Designing a minibinder against the cryptic asc operon repressor

The target is the cryptic asc operon repressor from Enterobacteriaceae, possibly a single domain of it.

Target sequence: MKYGDSSMTRGYEACRELLEEGIAFTALFACNDDMALGASKALHQAGLRIPQDISLFGFDDAPSAKWLEPALSTVYLPIDSMITTAIDQAIRLASGEELEPIPPFTGTLVLRDSVTTGPFFQSDC

Starting binder sequence: MERIRVDRDGGFTIVVIKMSPERLRIALEAIRRVGFRAGNIIFIGAPEDDEESEEEREEIREILREFLESYEERARQ

In silico complex, binder last:
């Protein structure tokens, strides 16, 4: 059974296929940081610079994200809080309480070196 | 590879490859916070554990449509 690196392989292959097809893009968002790592390999092999040619985002803020070159911009989810809230809600529902809606958790953007700021920020200069 | 493509007037394209609706919503919200405006944007996911249902594919299309409408509204201002 494949374990850690299958996401890296899929990110690499998906990105390589896009490049071989000649699909033009300026930003790539991977669904997790391992896929972003694989995609970064494909981009570098094609001679593309991150972030100068392609902005790259990952997801999860895995410990490895800050060690990549360039350091990977990503999205952090508060998993512990999400689990605790879900458990508390399940217990309270099982006890017969009516619950008020809880807003969905949102991700926290962690900007590092793999993304250039968009025209919105540049237009303020 | 299977793709969900939404084109915007003027050549701006978003392509989603196997990303769950939940993660896509979060990624799009991150784009809104940064004010990031790129040309074509690619989202790649890893849905190997799940087949994409037609309900999920339609949900992804709706999420993208809402995002692009919001993006165009801001561009007019």
């Amino acid at each position: 059974m494949k374990y850690g690196d299958s996401s890296m392989t899929r990110g690499y292959e998906a990105c390589r296929e896009l490049l071989e097809e000649g699909i033009a893009f300026t930003a790539l968002f991977a669904c997790n940081d391992d896929m972003a790592l694989g995609a970064s390999k494909a981009l570098h092999q094609a001679g593309l610079r991150i972030p100068q040619d392609i902005s790259l985002f990952g997801f999860d803020d895995a410990p490895s994200a800050k060690w990549l070159e360039p350091a990977l911009s990503t999205v952090y989810l508060p998993i512990d809080s999400m689990i605790t809230t879900a458990i508390d809600q399940a217990i309270r529902l099982a006890s017969g309480e009516e619950l008020e809606p809880i807003p969905p958790f949102t991700g926290t953007l962690v900007l590092r070196d793999s993304v250039t700021t968009g025209p919105f920020f540049q237009s303020d200069c | 590879m299977e793709r969900i493509r939404v084109d915007r007037d003027g050549g701006f394209t978003i392509v989603v490859i196997k990303m769950s609706p939940e993660r896509l919503r979060i990624a799009l919200e991150a784009i809104r916070r940064v004010g990031f405006r790129a040309g074509n944007i690619i989202f790649i996911g890893a849905p190997e554990d799940d087949e994409e249902s037609e309900e999920e594919r339609e949900e992804i299309r709706e999420i993208l449509r809402e995002f692009l409408e919001s993006y165009e509204e801001r561009a007019r201002q």

Every structure and outcome here reflects a computer model's view of the interface, not a laboratory measurement.

Problem. With the starting binder as the baseline, what does R37M/I44G/E48R do?

Solution. The modelled interface deteriorates sharply, and the binder can no longer be placed reliably. In the baseline, Ile44 of strand 3 pairs its backbone with the target's Phe29 and Cys31 and rests against target Ala14, Leu28, Ala30 and Met35. Glycine removes that side chain and loosens strands. This is the likeliest cause, since the other two positions make little contact. The baseline stays.

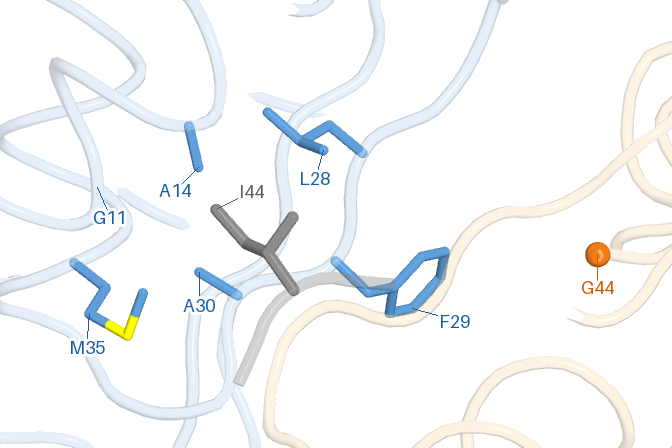
I44G overlaid on the baseline pose near target Ala14, Leu28 and Met35, with the old side chain gray, the new one orange and target residues blue. Only one of the repeated predictions is pictured each time, with dashes for its possible hydrogen bonds; some don't hold up in repeat predictions, and the text doesn't count them.

Problem. How does I31W/I41P/G45F/E48W compare?

Solution. It is expected to hurt and is dropped. The binder's Ile41 lies against target Ala27 and Phe29, whereas proline only grazes the surface, and its neighbors Asn40 and Ile42 lose contacts too. Proline may distort the strand. The new aromatic rings add little: Trp31 meets target Phe29 as isoleucine does, Phe45 makes only glancing contact, and Trp48 finds no partner.

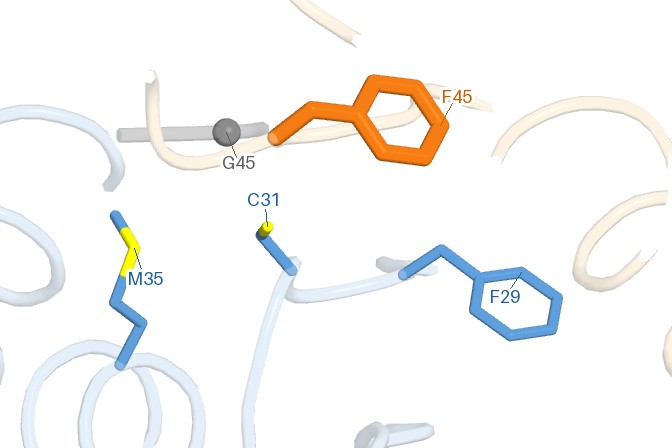
G45F beside target Phe29, Cys31 and Met35.

Problem. What follows from I26N/A27V/G45M?

Solution. Predicted affinity decreases greatly, with no dependable bound arrangement, so the baseline stands. In its helix 1, Ile26 covers target Phe59 and Leu77, and Ala27 sits against target Phe29. Polar asparagine may suit that oily patch poorly, and valine may crowd it, but neither effect is separable from that of Met45.

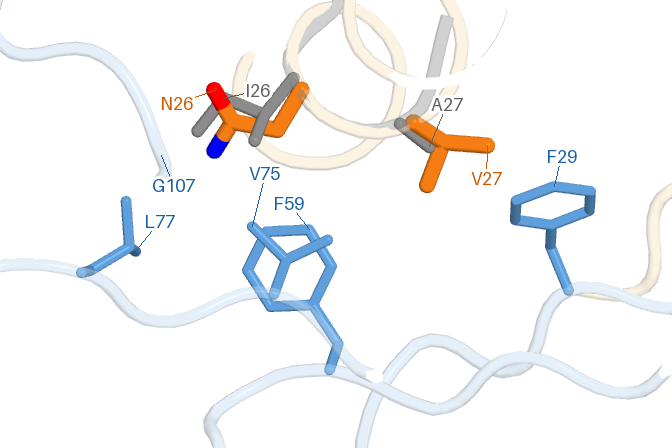
I26N/A27V overlaid on the baseline pose near target Phe29, Phe59 and Leu77.

Problem. What does the single loop replacement G39P do?

Solution. Predicted affinity increases. The binder's Gly39 offers a backbone hydrogen bond to target Thr26, while proline instead presses against target Thr26 and Phe120. The added nonpolar contact, and perhaps a stiffer loop, apparently outweigh the loss of that bond and another from binder Asn40 to target Ala24. This variant becomes the baseline.

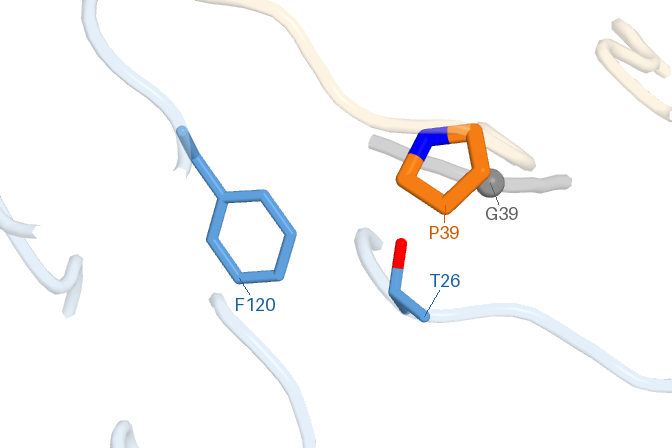
G39P with target Thr26 and Phe120.

Problem. With Pro39 in place, how does I31L/G35D/I42V fare?

Solution. Predicted affinity is essentially unchanged, and the baseline is kept. Leu31 reaches the target's Phe57 as well as Phe29, and Val42 keeps the strand pairing while adding target Leu18. However, Asp35 loses glycine's backbone bond to target Gln122, and the binder's loop slips off target Phe120. Gains and losses may cancel.

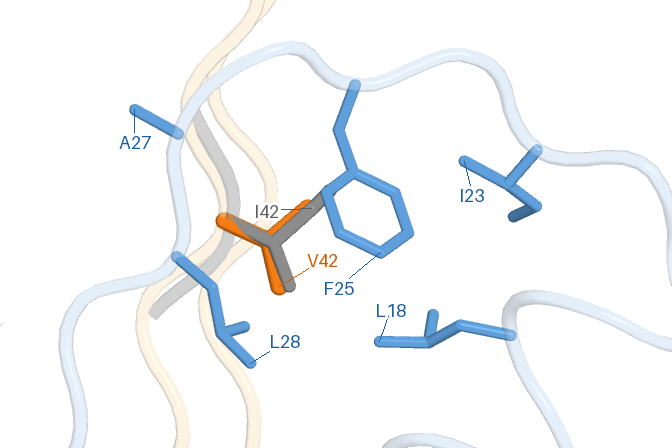
I42V among target Leu18, Phe25 and Leu28.

Problem. What should we expect of A27M/I42F/F43W?

Solution. It is computed to be strongly unfavorable and yields no trustworthy complex. The baseline's Ala27 and Phe43 both touch target Phe29, while Ile42 fits against target Phe25 and Leu28. All three replacements add bulk where helix and strand meet the target, so crowding is plausible. None is kept.

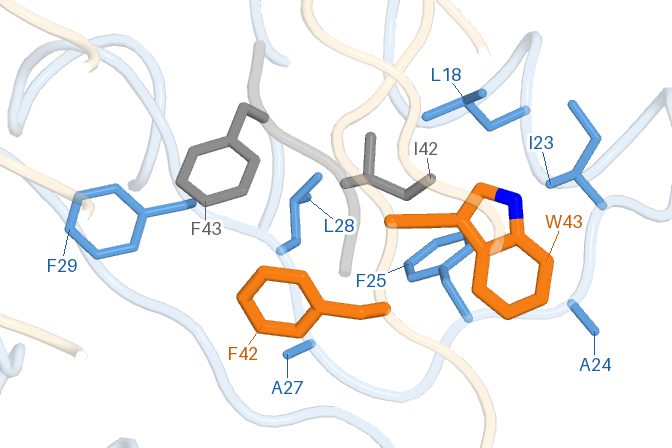
I42F/F43W overlaid on the baseline pose near target Phe25, Leu28 and Phe29.

Problem. Does R23E/F43M/I44M help or hurt?

Solution. It is expected to hurt. Arg23, in binder helix 1, forms a salt bridge with target Asp60, leans on target Phe59 and hydrogen-bonds to the backbone of target Cys31. Glutamate loses these interactions and carries the same charge as Asp60. The two methionines preserve most strand contacts, making the charge reversal the main suspect. The baseline stays.

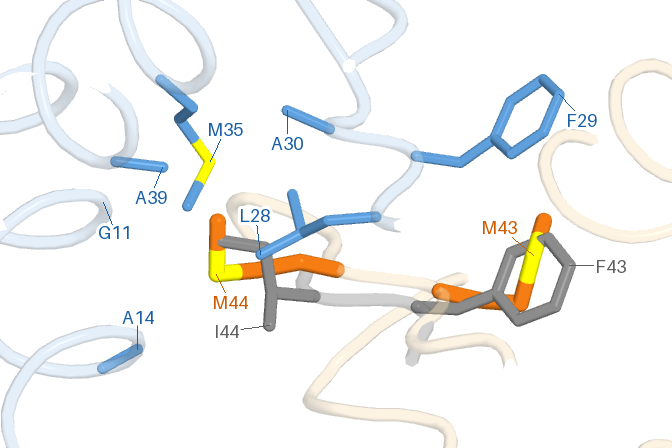
F43M/I44M with target Ala14, Leu28, Phe29 and Met35.

Problem. What happens with R3Y/R23E/A38T?

Solution. Predicted affinity decreases, and the variant is set aside. Tyr3 trades arginine's salt bridge with target Glu21 for contact with target Ile23. Glu23 has no lasting partner, and Thr38 loses alanine's contact with target Phe120. Removing two positive charges that face acidic residues probably contributes.

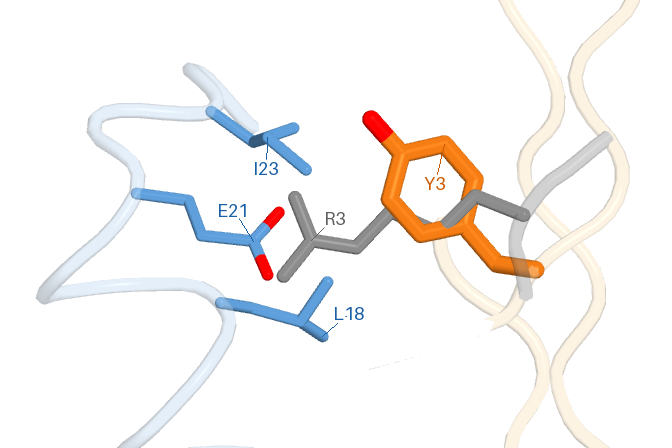
R3Y near target Leu18, Glu21 and Ile23.

Problem. Where does A27I/F36L/F43L lead?

Solution. The modelled interface deteriorates, so the baseline holds. The binder's loop residue Phe36 nestles among target Ala27, Phe57, Val115, Phe120 and Phe121, whereas leucine here meets only target Phe29, as does Leu43. Ile27 touches more of the target than alanine, yet binder Arg23 loses its salt bridge, perhaps because the helix shifts. No single replacement can be blamed.

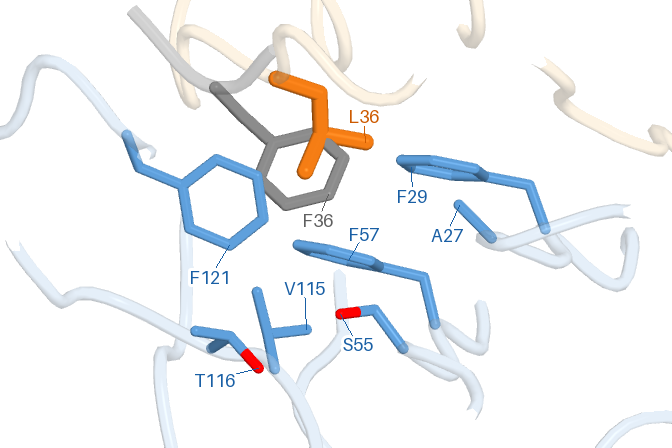
F36L among target Ala27, Phe29, Phe57, Val115 and Phe121.

Problem. What is the effect of G10S/A30Q/I31L?

Solution. The modelled interface improves, and all three replacements enter the baseline. In binder helix 1, Ala30 hardly reaches the target, but glutamine is long enough to hydrogen-bond to the backbone of target Thr106, Gly107 and Leu109. Leu31 again adds target Phe57, while Ser10 stays out of contact. Gln30 offers the most persuasive explanation, although it is not tested alone.

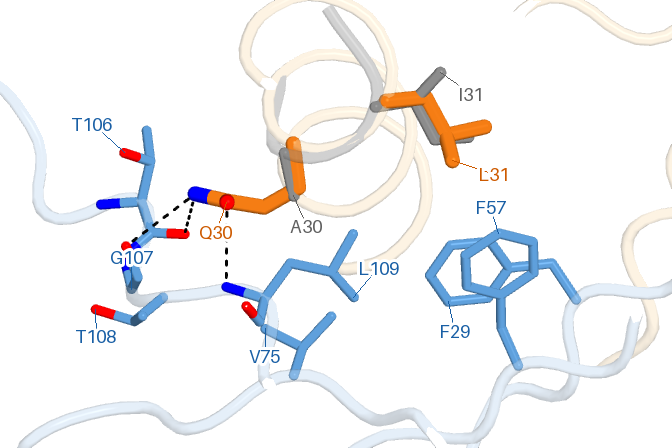
A30Q/I31L with target Phe29, Phe57, Thr106, Gly107 and Leu109.

Problem. How does this baseline respond to P21V/F36L/I42V/P47D?

Solution. The variant is computed to be favorable and becomes the baseline, though the contacts do not clearly explain why. Leu36 retains only target Phe57 and Phe121, and Val42 keeps its backbone pairing but loses target Leu28. Asp47 brushes target Arg10, while binder Lys18 no longer sits near that like charge, which may help. Val21 makes no stable contact, so any effect is probably on the binder's own helix.

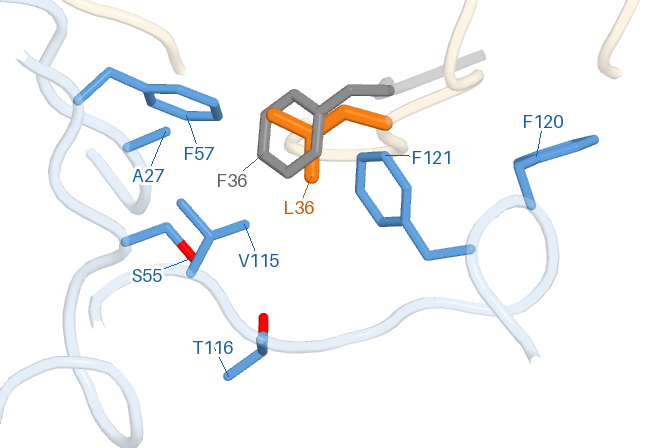
F36L near target Phe57, Val115, Phe120 and Phe121.

Problem. What comes of M19Q/R33F/L36M?

Solution. Predicted affinity decreases steeply, and the baseline is retained. Gln19 largely gives up methionine's packing against target Cys31. Phe33 cannot make arginine's hydrogen bond to target Thr106, and binder Ile26 and Gln30 also let go of that residue. Met36 exchanges target Phe121 for Ala27. A looser hold by helix 1 may explain much of the decline.

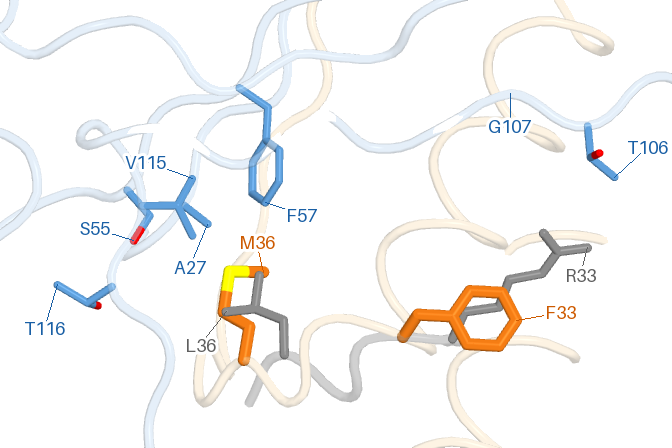
R33F/L36M with target Ala27, Phe57 and Thr106.

Problem. What about three neighboring loop replacements, L36H/R37F/A38V?

Solution. They are expected to hurt and are not adopted. His36 keeps target Phe121 and gains Thr117 but leaves Phe57, while binder Phe37 and Val38 only skim the target. Histidine may be too polar for this largely hydrophobic site.

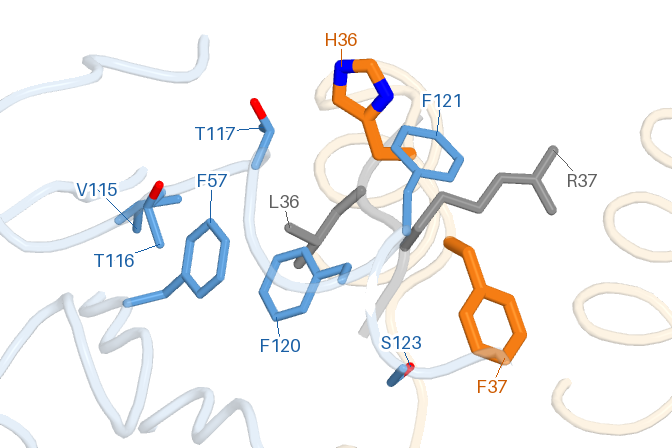
L36H/R37F near target Phe57, Thr117, Phe120 and Phe121.

Problem. How does I26Y/R37W/E48I turn out?

Solution. It is computed to be highly unfavorable, leaving the baseline in place. Tyr26 contacts target Phe59 and Leu77 and bonds to the backbone of target Gly107, but it leaves target Thr106, to which binder Gln30 also loses its bond. Trp37 and Ile48 remain largely unengaged. Tyrosine may disturb Gln30, though the contacts hardly account for so large a drop.

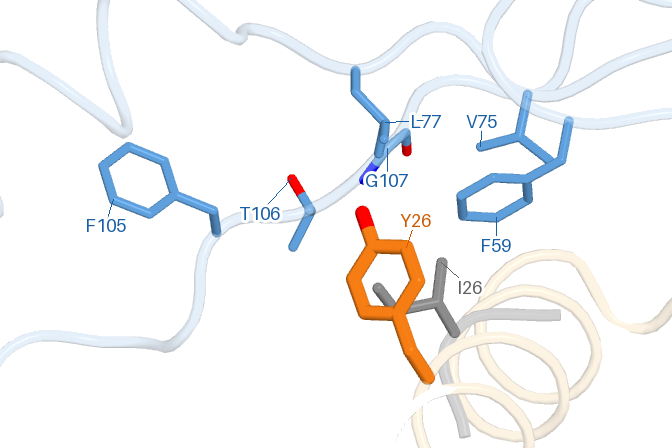
I26Y among target Phe59, Leu77, Thr106 and Gly107.

Problem. What does L31P/V34T/L36H/E48I bring?

Solution. The modelled interface deteriorates severely, and the variant is discarded. Pro31 and His36 both lose target Phe57, and binder Ala27 comes off target Phe29. Thr34 still meets target Leu109, and Ile48 has no partner. Proline lacks the backbone hydrogen that a helix needs, so disruption of helix 1 is a likely contributor.

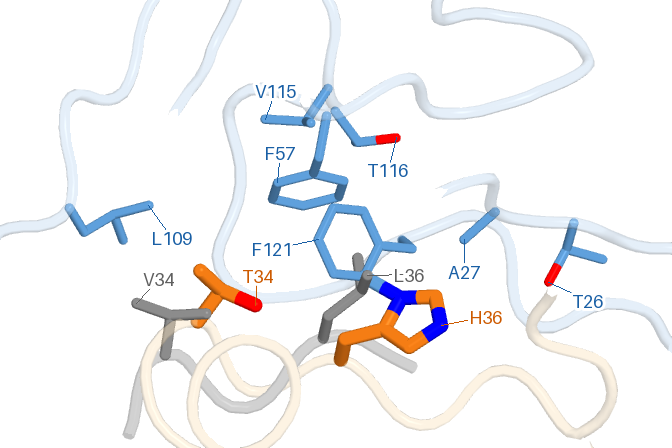
V34T/L36H with target Ala27, Phe57, Leu109 and Phe121.

Problem. Which way does I17Q/R23K/E29Y move the prediction?

Solution. Predicted affinity increases, making this the baseline. Tyr29 lies against target Thr106, where glutamate has no regular contact. Lys23 loses the salt bridge to target Asp60 but, unlike Glu23, stays positive and keeps target Cys31 and Phe59. Gln17 loosens from target Leu18, which binder Arg3 now touches. The tyrosine is a plausible source of the gain, but the three changes come together.

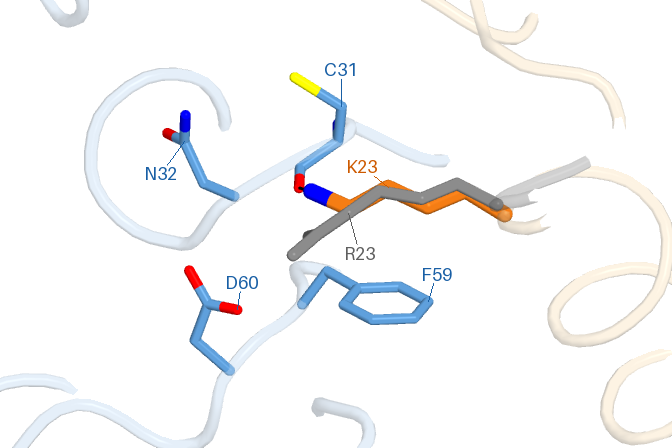
R23K beside target Cys31, Phe59 and Asp60.

Problem. What does Y29D do on its own?

Solution. It is computed to be unfavorable, so Tyr29 stays. Short, charged aspartate scarcely reaches target Thr106, and binder Ile26 loses that residue too. Contacts regained elsewhere, including those with target Leu109, do not compensate. The ring's packing probably matters, and aspartate's poor fit to helices may add to the cost.

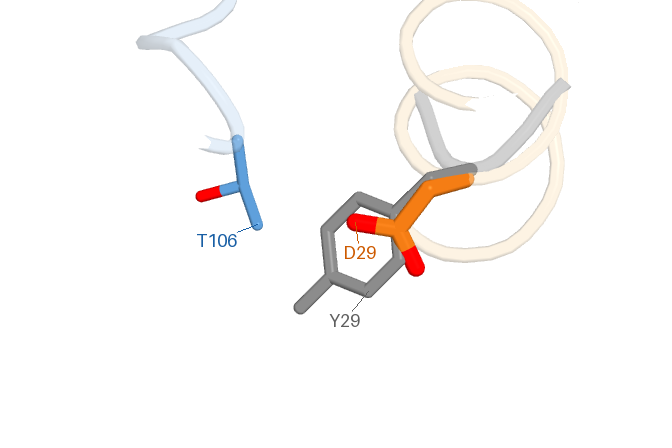
Y29D next to target Thr106.

The best design overall carries G10S/I17Q/P21V/R23K/E29Y/A30Q/I31L/F36L/G39P/I42V/P47D. Its interface is modelled with confidence and is predicted to be far better than the starting one.

Final binder sequence: MERIRVDRDSGFTIVVQKMSVEKLRIALYQLRRVGLRAPNIVFIGADEDDEESEEEREEIREILREFLESYEERARQ

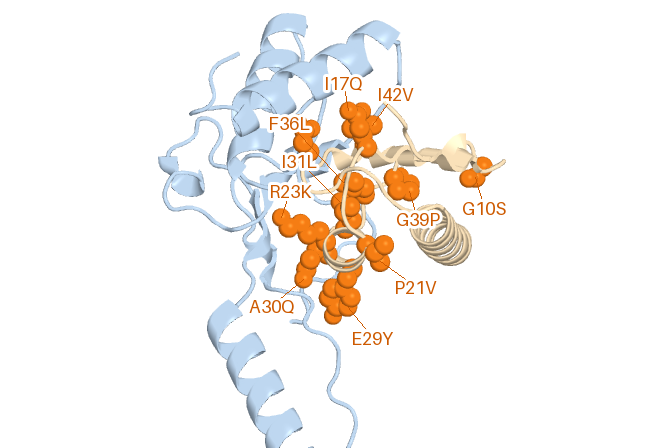
The whole final complex, with the target pale blue, the binder pale orange and side chains that differ from the start as orange spheres.

The predictions favor a binder whose strand 3 pairs with the target's backbone from Thr26 to Cys31 and presents hydrophobic side chains. Binder Ile41, Val42, Phe43 and Ile44 fill this role, covering target residues such as Phe25, Ala27, Leu28, Phe29 and Met35. Proline is favored just before the strand, at loop position 39, the only gain traced to a single replacement.

Along binder helix 1, the favored pattern is a positive residue at 23, isoleucine at 26 against target Phe59 and Leu77, and a small alanine at 27. It continues with tyrosine at 29 over target Thr106, glutamine at 30 for bonds to the target backbone, and leucine at 31 against target Phe29 and Phe57. At the edges, binder Arg3 and Asp47 complement target Glu21 and Arg10, and binder helix 2 covers target Phe120. Binder position 36 appears to accept phenylalanine or leucine, depending on its surroundings.

The predictions argue against aspartate at binder position 29. Less firmly, because these replacements come in groups, they also disfavor proline at 31 or 41, glycine at 44, glutamate at 23, asparagine or tyrosine at 26, histidine at 36, and extra bulk at 27, 42 or 43.